Side-chain replacements in a nanobody against a mycobacterial alpha/beta hydrolase

The target is an alpha/beta hydrolase from Mycobacteriaceae, with this sequence: DPWCRYLAANAGVTVINPDYVLAPRHRFPAAVHQIYDVVCWAAGPGRDWDGTRLCVGGQSAGGNLSTAAARLALENGGPDIALQVLHYAPLDLVTPSRDKPSTLGRRAIMKPWMSEVFDTAYIPEWARRRDRLASPAWGDNADGIAGIAPALVVTAEHDRLRDESRRYAGKLGAVGALVEYHEVAGVDHGYNIMSDAGDITRRTYARIAEHVVRATGG

The starting nanobody, numbered sequentially along its chain, is: QVQLVESGGGLVQPGGSLRLSCAASGFKISDYDMSWVRQAPGEGFEWVSSISYIGRTHDGDSAKGRFTTSRDDAKNTLYLQMSNLQPEDTGVYYCATLDFLFMLPQFDSWGQGTQVTVSS

A model of the two together, with the target as the first chain:
């Protein structure tokens, strides 16, 4: 993942990015527990890094897994996570895709059917989509997040998933866990990977790196 | 070697039915999420339907109520049963393995396609 490489080279810190852990066949809830196990492993003794200064973060589905791991850490009394980085993450798998408009309408890169197909692949059982580890922004699922790891929430202005991230950022703010909500103007889902956004991507990576360094004491 | 071979297309009158097959080799179809995708003459690709690895299906707007996707794990074959076909259903139909990049579908392995033509 390019932004993880950027952070490792420029910030000198350890970032756990679920995008490298997931295989396509790892589904809810096994994927969540796998990521949490990696977090616990990374926080353990005998590593080449400081396990007390871990960040967890990801893009899109990886961001969903990152915040689910942070939720498990809170609930289990697990390792301290210095920062969670949620980059255009899906945070509400319950609300139908047709109710998640984009300012680009039909030109949006994420069509309603795409999210429907992904949600079915990730969580085939409809009732499980209401789980707090799948849909933290839905309903009252965030009621138990006081004490959760500090969060940087980054969204794309035209992304169908922007509004659920804004909702969750608000809930994070209400418990003092929101470090920053940053909306990247003029871009859509996946802007930093699927298009040559150049300067926008570089500035966003630099902003994320700045927060990671601050959160880890460096 | 991963291979997908579609068959069952043909010429049919409006209102007719066809059953498309997609024979897979080199992998177990039940280990993957699979999709049917079509391309009308002069148009881009349109997603038709998907079936998850556990057998749950999801249909696109054009397929709802008329097409049924199913899978025979013993024959390693994916099916699309199409009914009440109309001229706008004309096109080449492909099956594909379905993966995701940042929640966006990626159709990784494709068959050669099978032509469906609906005309009077």
């Amino acid at each position: 993942d390019p932004w993880c490489r950027y952070l490792a080279a420029n910030a000198g810190v350890t970032v756990i990015n679920p995008d490298y852990v997931l295989a396509p066949r790892h589904r809810f809830p096994a994927a969540v527990h796998q990521i949490y196990d990696v977090v616990c492993w990374a926080a353990g003794p005998g590593r080449d890094w400081d396990g007390t200064r871990l960040c967890v973060g990801g893009q899109s589905a990886g961001g969903n897994l990152s915040t689910a791991a942070a939720r498990l850490a809170l609930e289990n009394g697990g390792p301290d996570i210095a920062l969670q980085v949620l980059h255009y993450a899906p945070l509400d798998l319950v609300t139908p895709s047709r109710d998640k408009p984009s300012t680009l309408g039909r030109r949006a890169i994420m069509k309603p059917w795409m999210s429907e197909v992904f949600d079915t692949a990730y969580i085939p059982e409809w009732a499980r989509r209401r789980d707090r580890l799948a849909s933290p922004a839905w309903g009252d699922n965030a009621d138990g997040i006081a004490g959760i790891a500090p969060a940087l929430v980054v969204t794309a202005e035209h992304d169908r998933l922007r509004d659920e991230s804004r909702r969750y950022a608000g809930k994070l703010g209400a418990v003092g866990a929101l470090v920053e909500y940053h909306e990247v103007a003029g871009v859509d889902h996946g802007y930093n990977i699927m298009s040559d956004a150049g300067d926008i991507t570089r500035r966003t990576y630099a902003r994320i790196a700045e927060h990671v360094v601050r959160a880890t004491g460096g | 070697q991963v291979q997908l071979v579609e068959s069952g297309g043909g010429l049919v009158q409006p209102g007719g039915s066809l059953r498309l097959s997609c024979a897979a080799s080199g992998f177990k179809i039940s280990d993957y999420d699979m999709s049917w995708v079509r391309q009308a003459p002069g148009e881009g690709f349109e997603w038709v339907s998907s079936i998850s690895y556990i057998g749950r299906t999801h249909d696109g707007d054009s397929a709802k109520g008329r097409f049924t996707t199913s899978r025979d794990d013993a024959k390693n074959t994916l099916y699309l049963q199409m009914s009440n076909l109309q001229p706008e259903d004309t096109g080449v139909y492909y099956c594909a393995t379905l993966d995701f990049l940042f929640m966006l579908p990626q159709f990784d392995s494709w068959g050669q396609g099978t032509q469906v033509t609906v005309s009077s």

Every structure and binding effect described here is predicted by computation, not measured.

The first variant combines D31E in the nanobody's CDR1 with M103L in CDR3. D31 only grazes target R25, whereas M103 nestles among target P90, M110, S115, F118 and L161. The result is a large predicted loss, with no reliable binding pose. Branched leucine may suit that hydrophobic pocket less well than flexible methionine, but the effects of the two replacements cannot be separated.

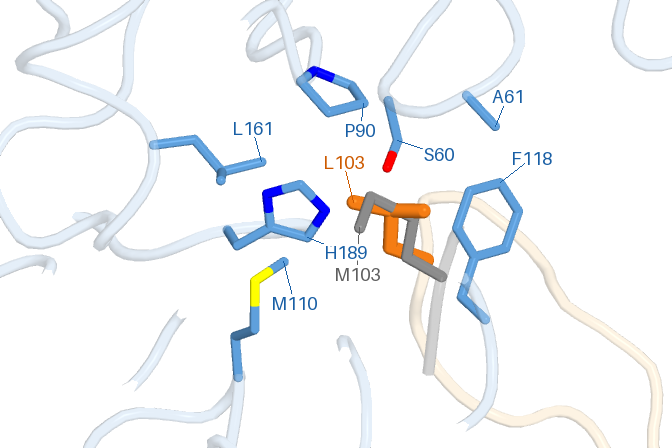
M103L near target P90, M110, F118 and L161, with the old side chain gray, the new one orange and the target's residues blue. Throughout, dashed lines are the polar contacts of just the one model drawn; the description keeps to bonds found in a majority of the models.

The next variant pairs D31E with Y53F in CDR2. Beside the faint contact of D31 with target R25, the ring of Y53 lies against target R27. Predicted binding is greatly reduced, and the nanobody's placement becomes uncertain. Adding a methylene and removing a hydroxyl are both conservative changes, and the contacts do not explain so large an effect.

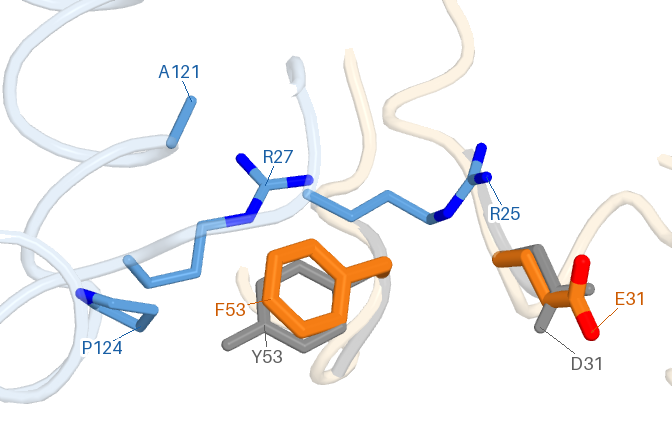
Y53F and D31E, overlaid on the earlier pose, with target R25, R27, A121 and P124.

L98G and P105L both alter CDR3, where L98 touches target V117 and P105 rests against target W113 and M114. Together they are predicted to be very harmful, leaving no dependable model of the complex. Introducing glycine and removing proline both give a backbone more freedom, so the loop may be less able to hold its binding shape.

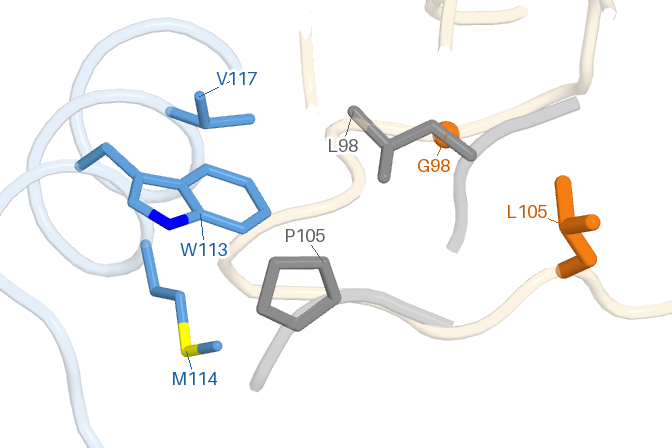
P105L and L98G, overlaid on the earlier pose, with target W113, M114 and V117.

D33N neutralizes a CDR1 residue that forms a salt bridge with target R27, while S50E puts a charge on a CDR2 residue that brushes target V117. Predicted binding is essentially unchanged, and the starting design is kept. The nanobody adopts a different pose, in which N33 has no consistent partner and E50 meets target P24. Because the whole arrangement changes, the tie says little about the salt bridge's value in the original pose.

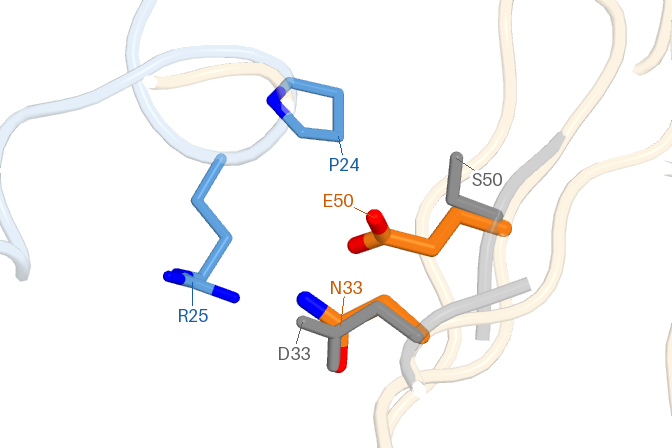
D33N and S50E, with the old nanobody overlaid on the new pose, near target P24 and R25.

Another variant joins I54T in CDR2 to M103G. I54 leans on target P124, and M103 fills the pocket lined by target P90, M110, F118 and L161. This variant is far inferior by the score and has no well-defined pose. Glycine would leave the pocket empty, which seems the likelier cause, although neither replacement is tested alone.

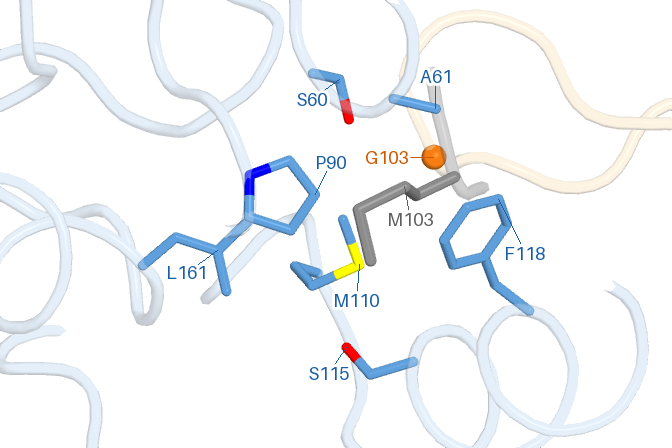
M103G with target P90, M110, S115, F118 and L161.

D33I and R56V each exchange a charged residue for a branched hydrocarbon. D33 pairs with target R27, and R56 in CDR2 lies against target P124 and hydrogen-bonds to its backbone. A large predicted loss follows, and the complex cannot be modelled with confidence. Neither new side chain can make the polar bond of the old one, so either could be responsible.

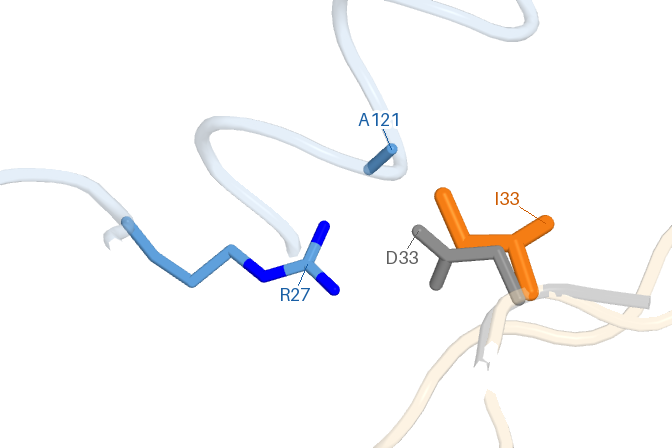
D33I, overlaid on the earlier pose, with target R27 and A121.

D33I is next combined with M103L, altering both the partner of target R27 and the occupant of the pocket by target M110 and F118. Predicted binding is sharply reduced, again without a trustworthy pose. Losing a charge pair while reshaping a pocket-filling side chain may disturb two separate anchors at once.

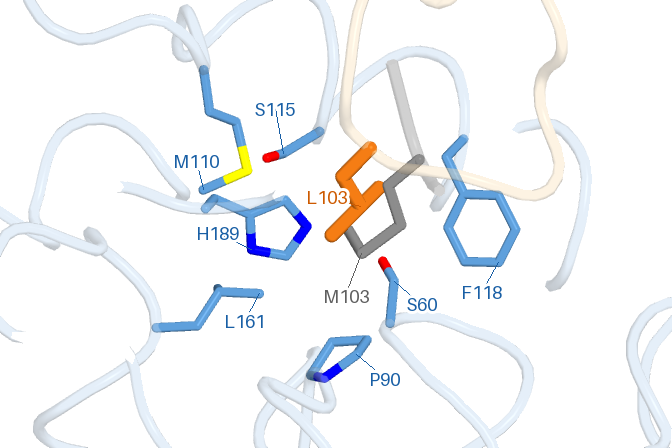
M103L with target S60, P90, M110, F118 and L161.

S52V and I54T sit close together in CDR2. S52 scarcely reaches target T120, and I54 rests on target P124. The pair brings a large predicted gain and becomes the best design so far, with both replacements carried forward. V52 now fits against target T120 and A121, and T54 keeps the contact with P124. Nearby, nanobody R56 shifts its packing from P124 to T120, coming close to the like charge of target R129. Nanobody H58 gains contact with target V117 as W47 and L98 draw away from it.

Valine probably covers the small, partly nonpolar side chains of this target helix better than serine does, though the gain belongs to the pair. The presence of I54T here also strengthens the suspicion that M103G caused the earlier loss.

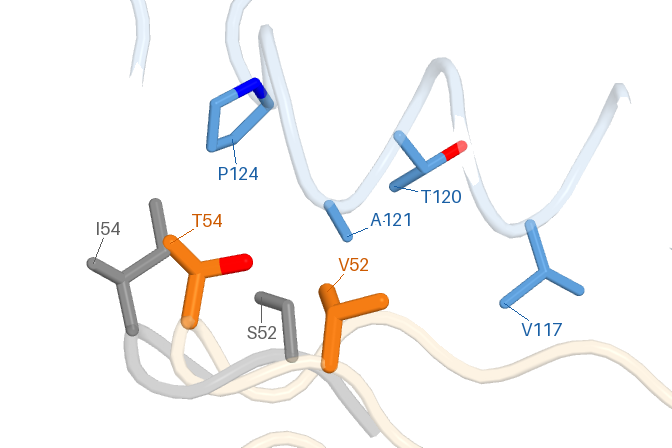
S52V and I54T with target V117, T120, A121 and P124.

On this new background come D31S and Y53M. D31 lies at the fringe of target R25 and R27, and Y53 spans target R27 and P124. The variant is inferior by the score. S31 makes no lasting contact, and M53 touches R25 and R27 but not P124. A flat ring may bridge arginine and proline better than a flexible chain, and removing an acid near two arginines may also cost some attraction.

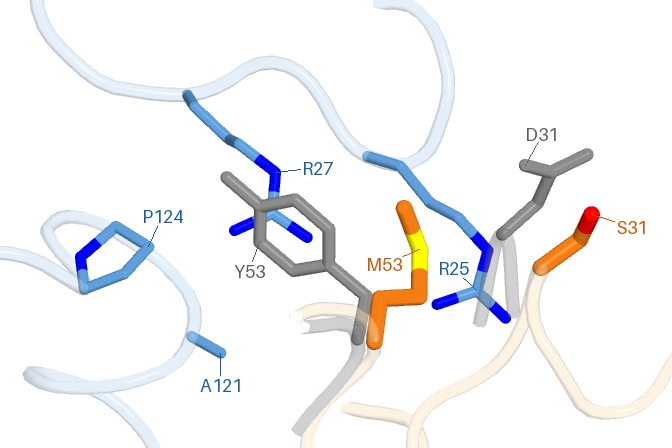
Y53M and D31S with target R25, R27, A121 and P124.

L98Q and L104D make CDR3 more polar. L98 by now only skims target V117, while L104 sits against target I109, M110 and M194. The combination is predicted to be very harmful, and no clear pose emerges. L104D is the stronger suspect, since those nonpolar neighbors offer a carboxylate nothing to replace the water it would shed.

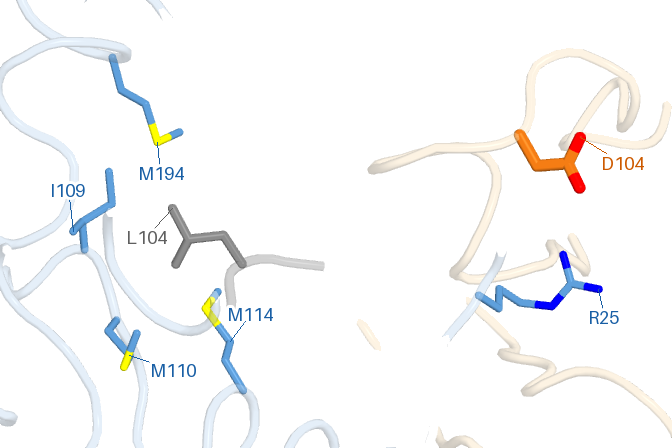
L104D, overlaid on the earlier pose, with target I109, M110, M114 and M194.

D31Y is paired with F102M in CDR3. D31 is marginal to target R25 and R27, but F102 contacts target Q59, S60 and I193, and its backbone hydrogen-bonds to target S60 and H189. The outcome is a large predicted loss. In a shifted pose, Y31 just reaches target A23, and M102 retains only the backbone bond to S60. Also gone are the contacts of nanobody Y32, D33 and V52 with target R25, R27 and T120, respectively. The phenyl ring may help seat CDR3 and thereby position the other loops, although the bulky Y31 could contribute to the shift.

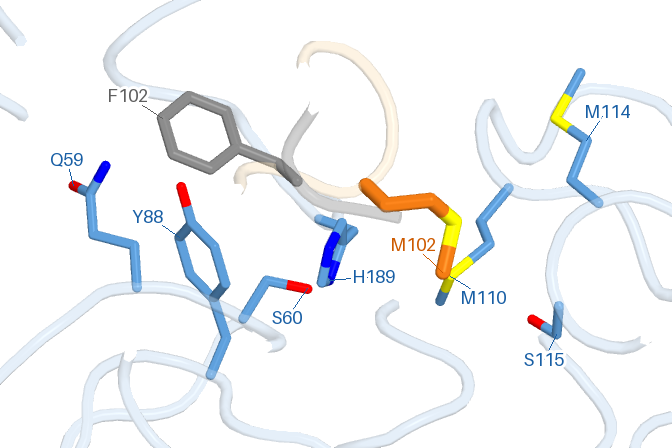
F102M with target Q59, S60, Y88 and H189.

F100L and F102G remove both phenyl rings from this stretch of CDR3. F100 covers target V117, F118 and A121, and F102 lodges by target Q59, S60 and I193. Predicted binding is much reduced. The pose shifts, with L100 against target M114 and V117, and G102 making backbone hydrogen bonds to target S60 and A61. Nanobody W47, S50 and V52 find new partners in target K111, W113 and V117, respectively, while the same Y32, D33 and V52 contacts disappear as in the previous variant. These new interactions apparently cannot make up for the lost aromatic bulk and the original alignment.

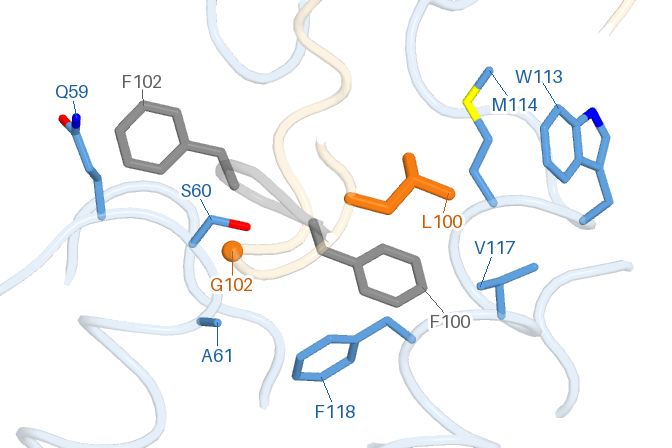
F102G and F100L with target S60, A61, M114, V117 and F118.

Y32F in CDR1 accompanies P105M. Y32 lies along target R25, and P105 against target W113 and M114. By the score the variant is far inferior, and its position on the target is unresolved. Both variants that replace P105 thus fare badly, suggesting that proline's rigidity or its fit against tryptophan matters, though each carries a second change.

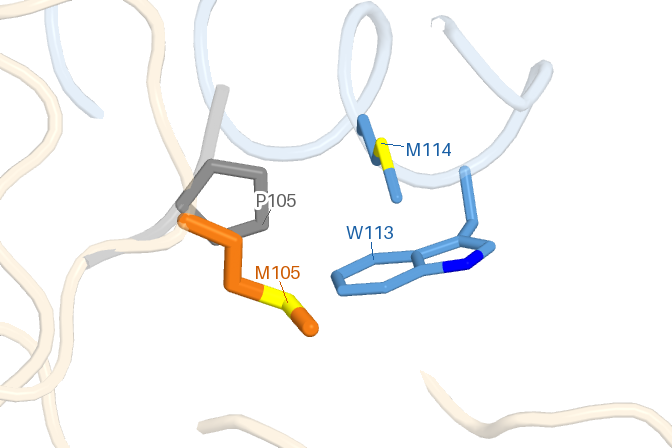
P105M, overlaid on the earlier pose, with target W113 and M114.

H58N in CDR2 is tested with F102H. H58 touches target E116, V117 and T120 and hydrogen-bonds to T120, while F102 occupies its site by target Q59, S60 and I193. The pair gives a large predicted loss and no credible pose. Histidine keeps a ring at 102, but a smaller and more polar one, which may fill the site poorly. A contribution from H58N cannot be excluded.

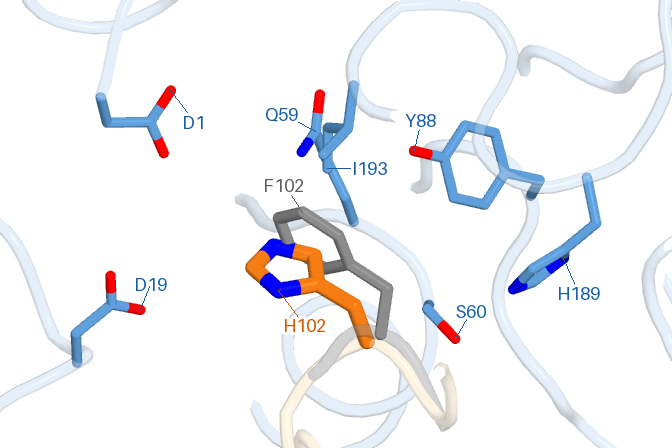
F102H with target Q59, S60, Y88, H189 and I193.

D31E returns alongside H58V. D31 is at the edge of target R25 and R27, and H58 lies over target E116, V117 and T120, with its hydrogen bond to T120. Predicted binding is improved, and both replacements enter the best design so far. E31 remains as peripheral as D31 was. V58 gives up E116 and the hydrogen bond but stays against V117 and T120. Elsewhere, nanobody W47 regains target V117, V52 reaches target P124, and M103 gains contact with target L161.

A compact nonpolar residue at 58 may let the nanobody settle more snugly on the helix. The contacts point toward H58V, but its effect is not isolated from that of D31E.

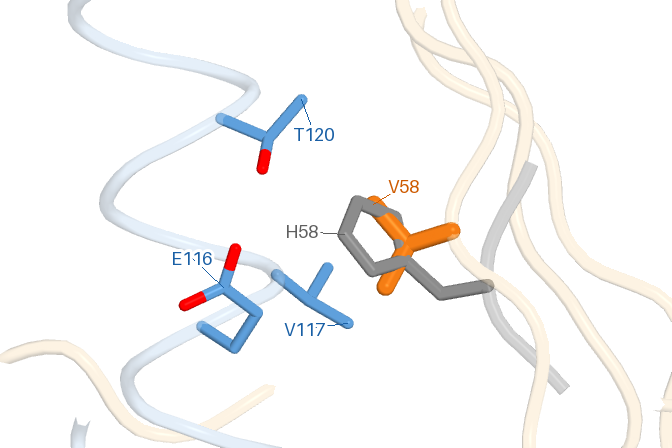
H58V with target E116, V117 and T120.

Y53F and M103L are now tried together. Y53 bridges target R27 and P124, and M103 touches target P90, M110, S115, F118 and L161. They are predicted to be harmful, though less so than the earlier variants containing either. F53 keeps both of tyrosine's partners. L103 retains P90, M110 and F118 but trades S115 and L161 for target S60 and A61, and nanobody V52 loses target P124. Leucine can therefore enter the pocket in the model, but it seems to lack methionine's reach. The missing hydroxyl at 53 may matter too.

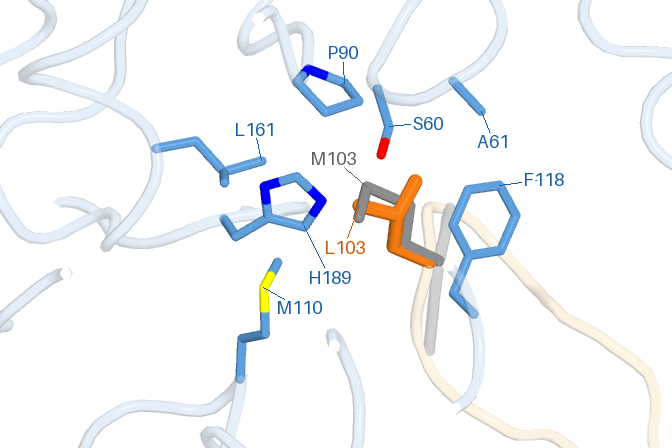
M103L with target S60, A61, P90, M110, F118 and L161.

Y53D is combined with D99I in CDR3. Y53 rests on target R27 and P124, whereas D99 has only a glancing contact with target P24. The variant shows a predicted loss. D53 forms a salt bridge with R27, but nanobody D33 loses its own, and I99 finds no regular partner. Target P124 is no longer contacted by nanobody residues 52, 53 or 54. The new acid appears merely to take over an existing charge pair, at the cost of packing.

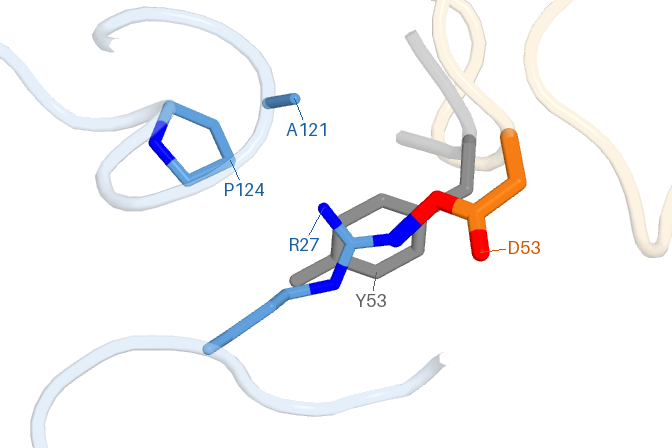
Y53D with target R27, A121 and P124.

The best design overall carries D31E, S52V, I54T and H58V. It is far superior to the start by the score, and its interface is predicted with confidence. Its sequence is: QVQLVESGGGLVQPGGSLRLSCAASGFKISEYDMSWVRQAPGEGFEWVSSIVYTGRTVDGDSAKGRFTTSRDDAKNTLYLQMSNLQPEDTGVYYCATLDFLFMLPQFDSWGQGTQVTVSS

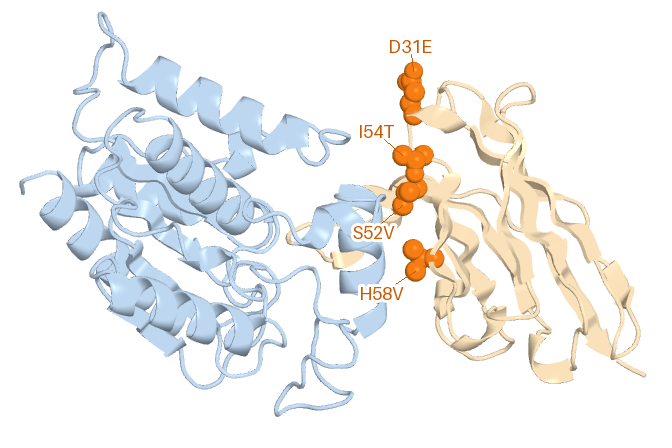
The whole final complex, with the target pale blue, the nanobody pale orange and the side chains that differ from the start as orange spheres.

Against this target, the predictions favor keeping the hydrophobic core of CDR3. Nanobody F100 covers target V117, F118 and A121, and F102 sits by target Q59, S60 and I193 with its backbone bonded to S60 and H189. The long, unbranched M103 reaches the pocket around target P90, M110, F118 and L161. Nonpolar L104 meets target I109, M110 and M194, and rigid P105 meets target W113 and M114. Every variant that changes one of these residues has reduced predicted binding, though always with another replacement present.

In CDR2, the predictions favor compact, branched side chains along the target surface from V117 to P124: valine at 52 and 58 and threonine at 54, supported by framework W47. They also favor keeping tyrosine at 53 between target R27 and P124, and arginine at 56 to bond with the backbone of P124. In CDR1, Y32 lies on target R25 and D33 pairs with target R27, while E31 stays at the margin. The changes to avoid, by these predictions, are shrinking or loosening the CDR3 anchors, placing charge against the patch around target I109, and trading the ring at 53 for another acid aimed at R27.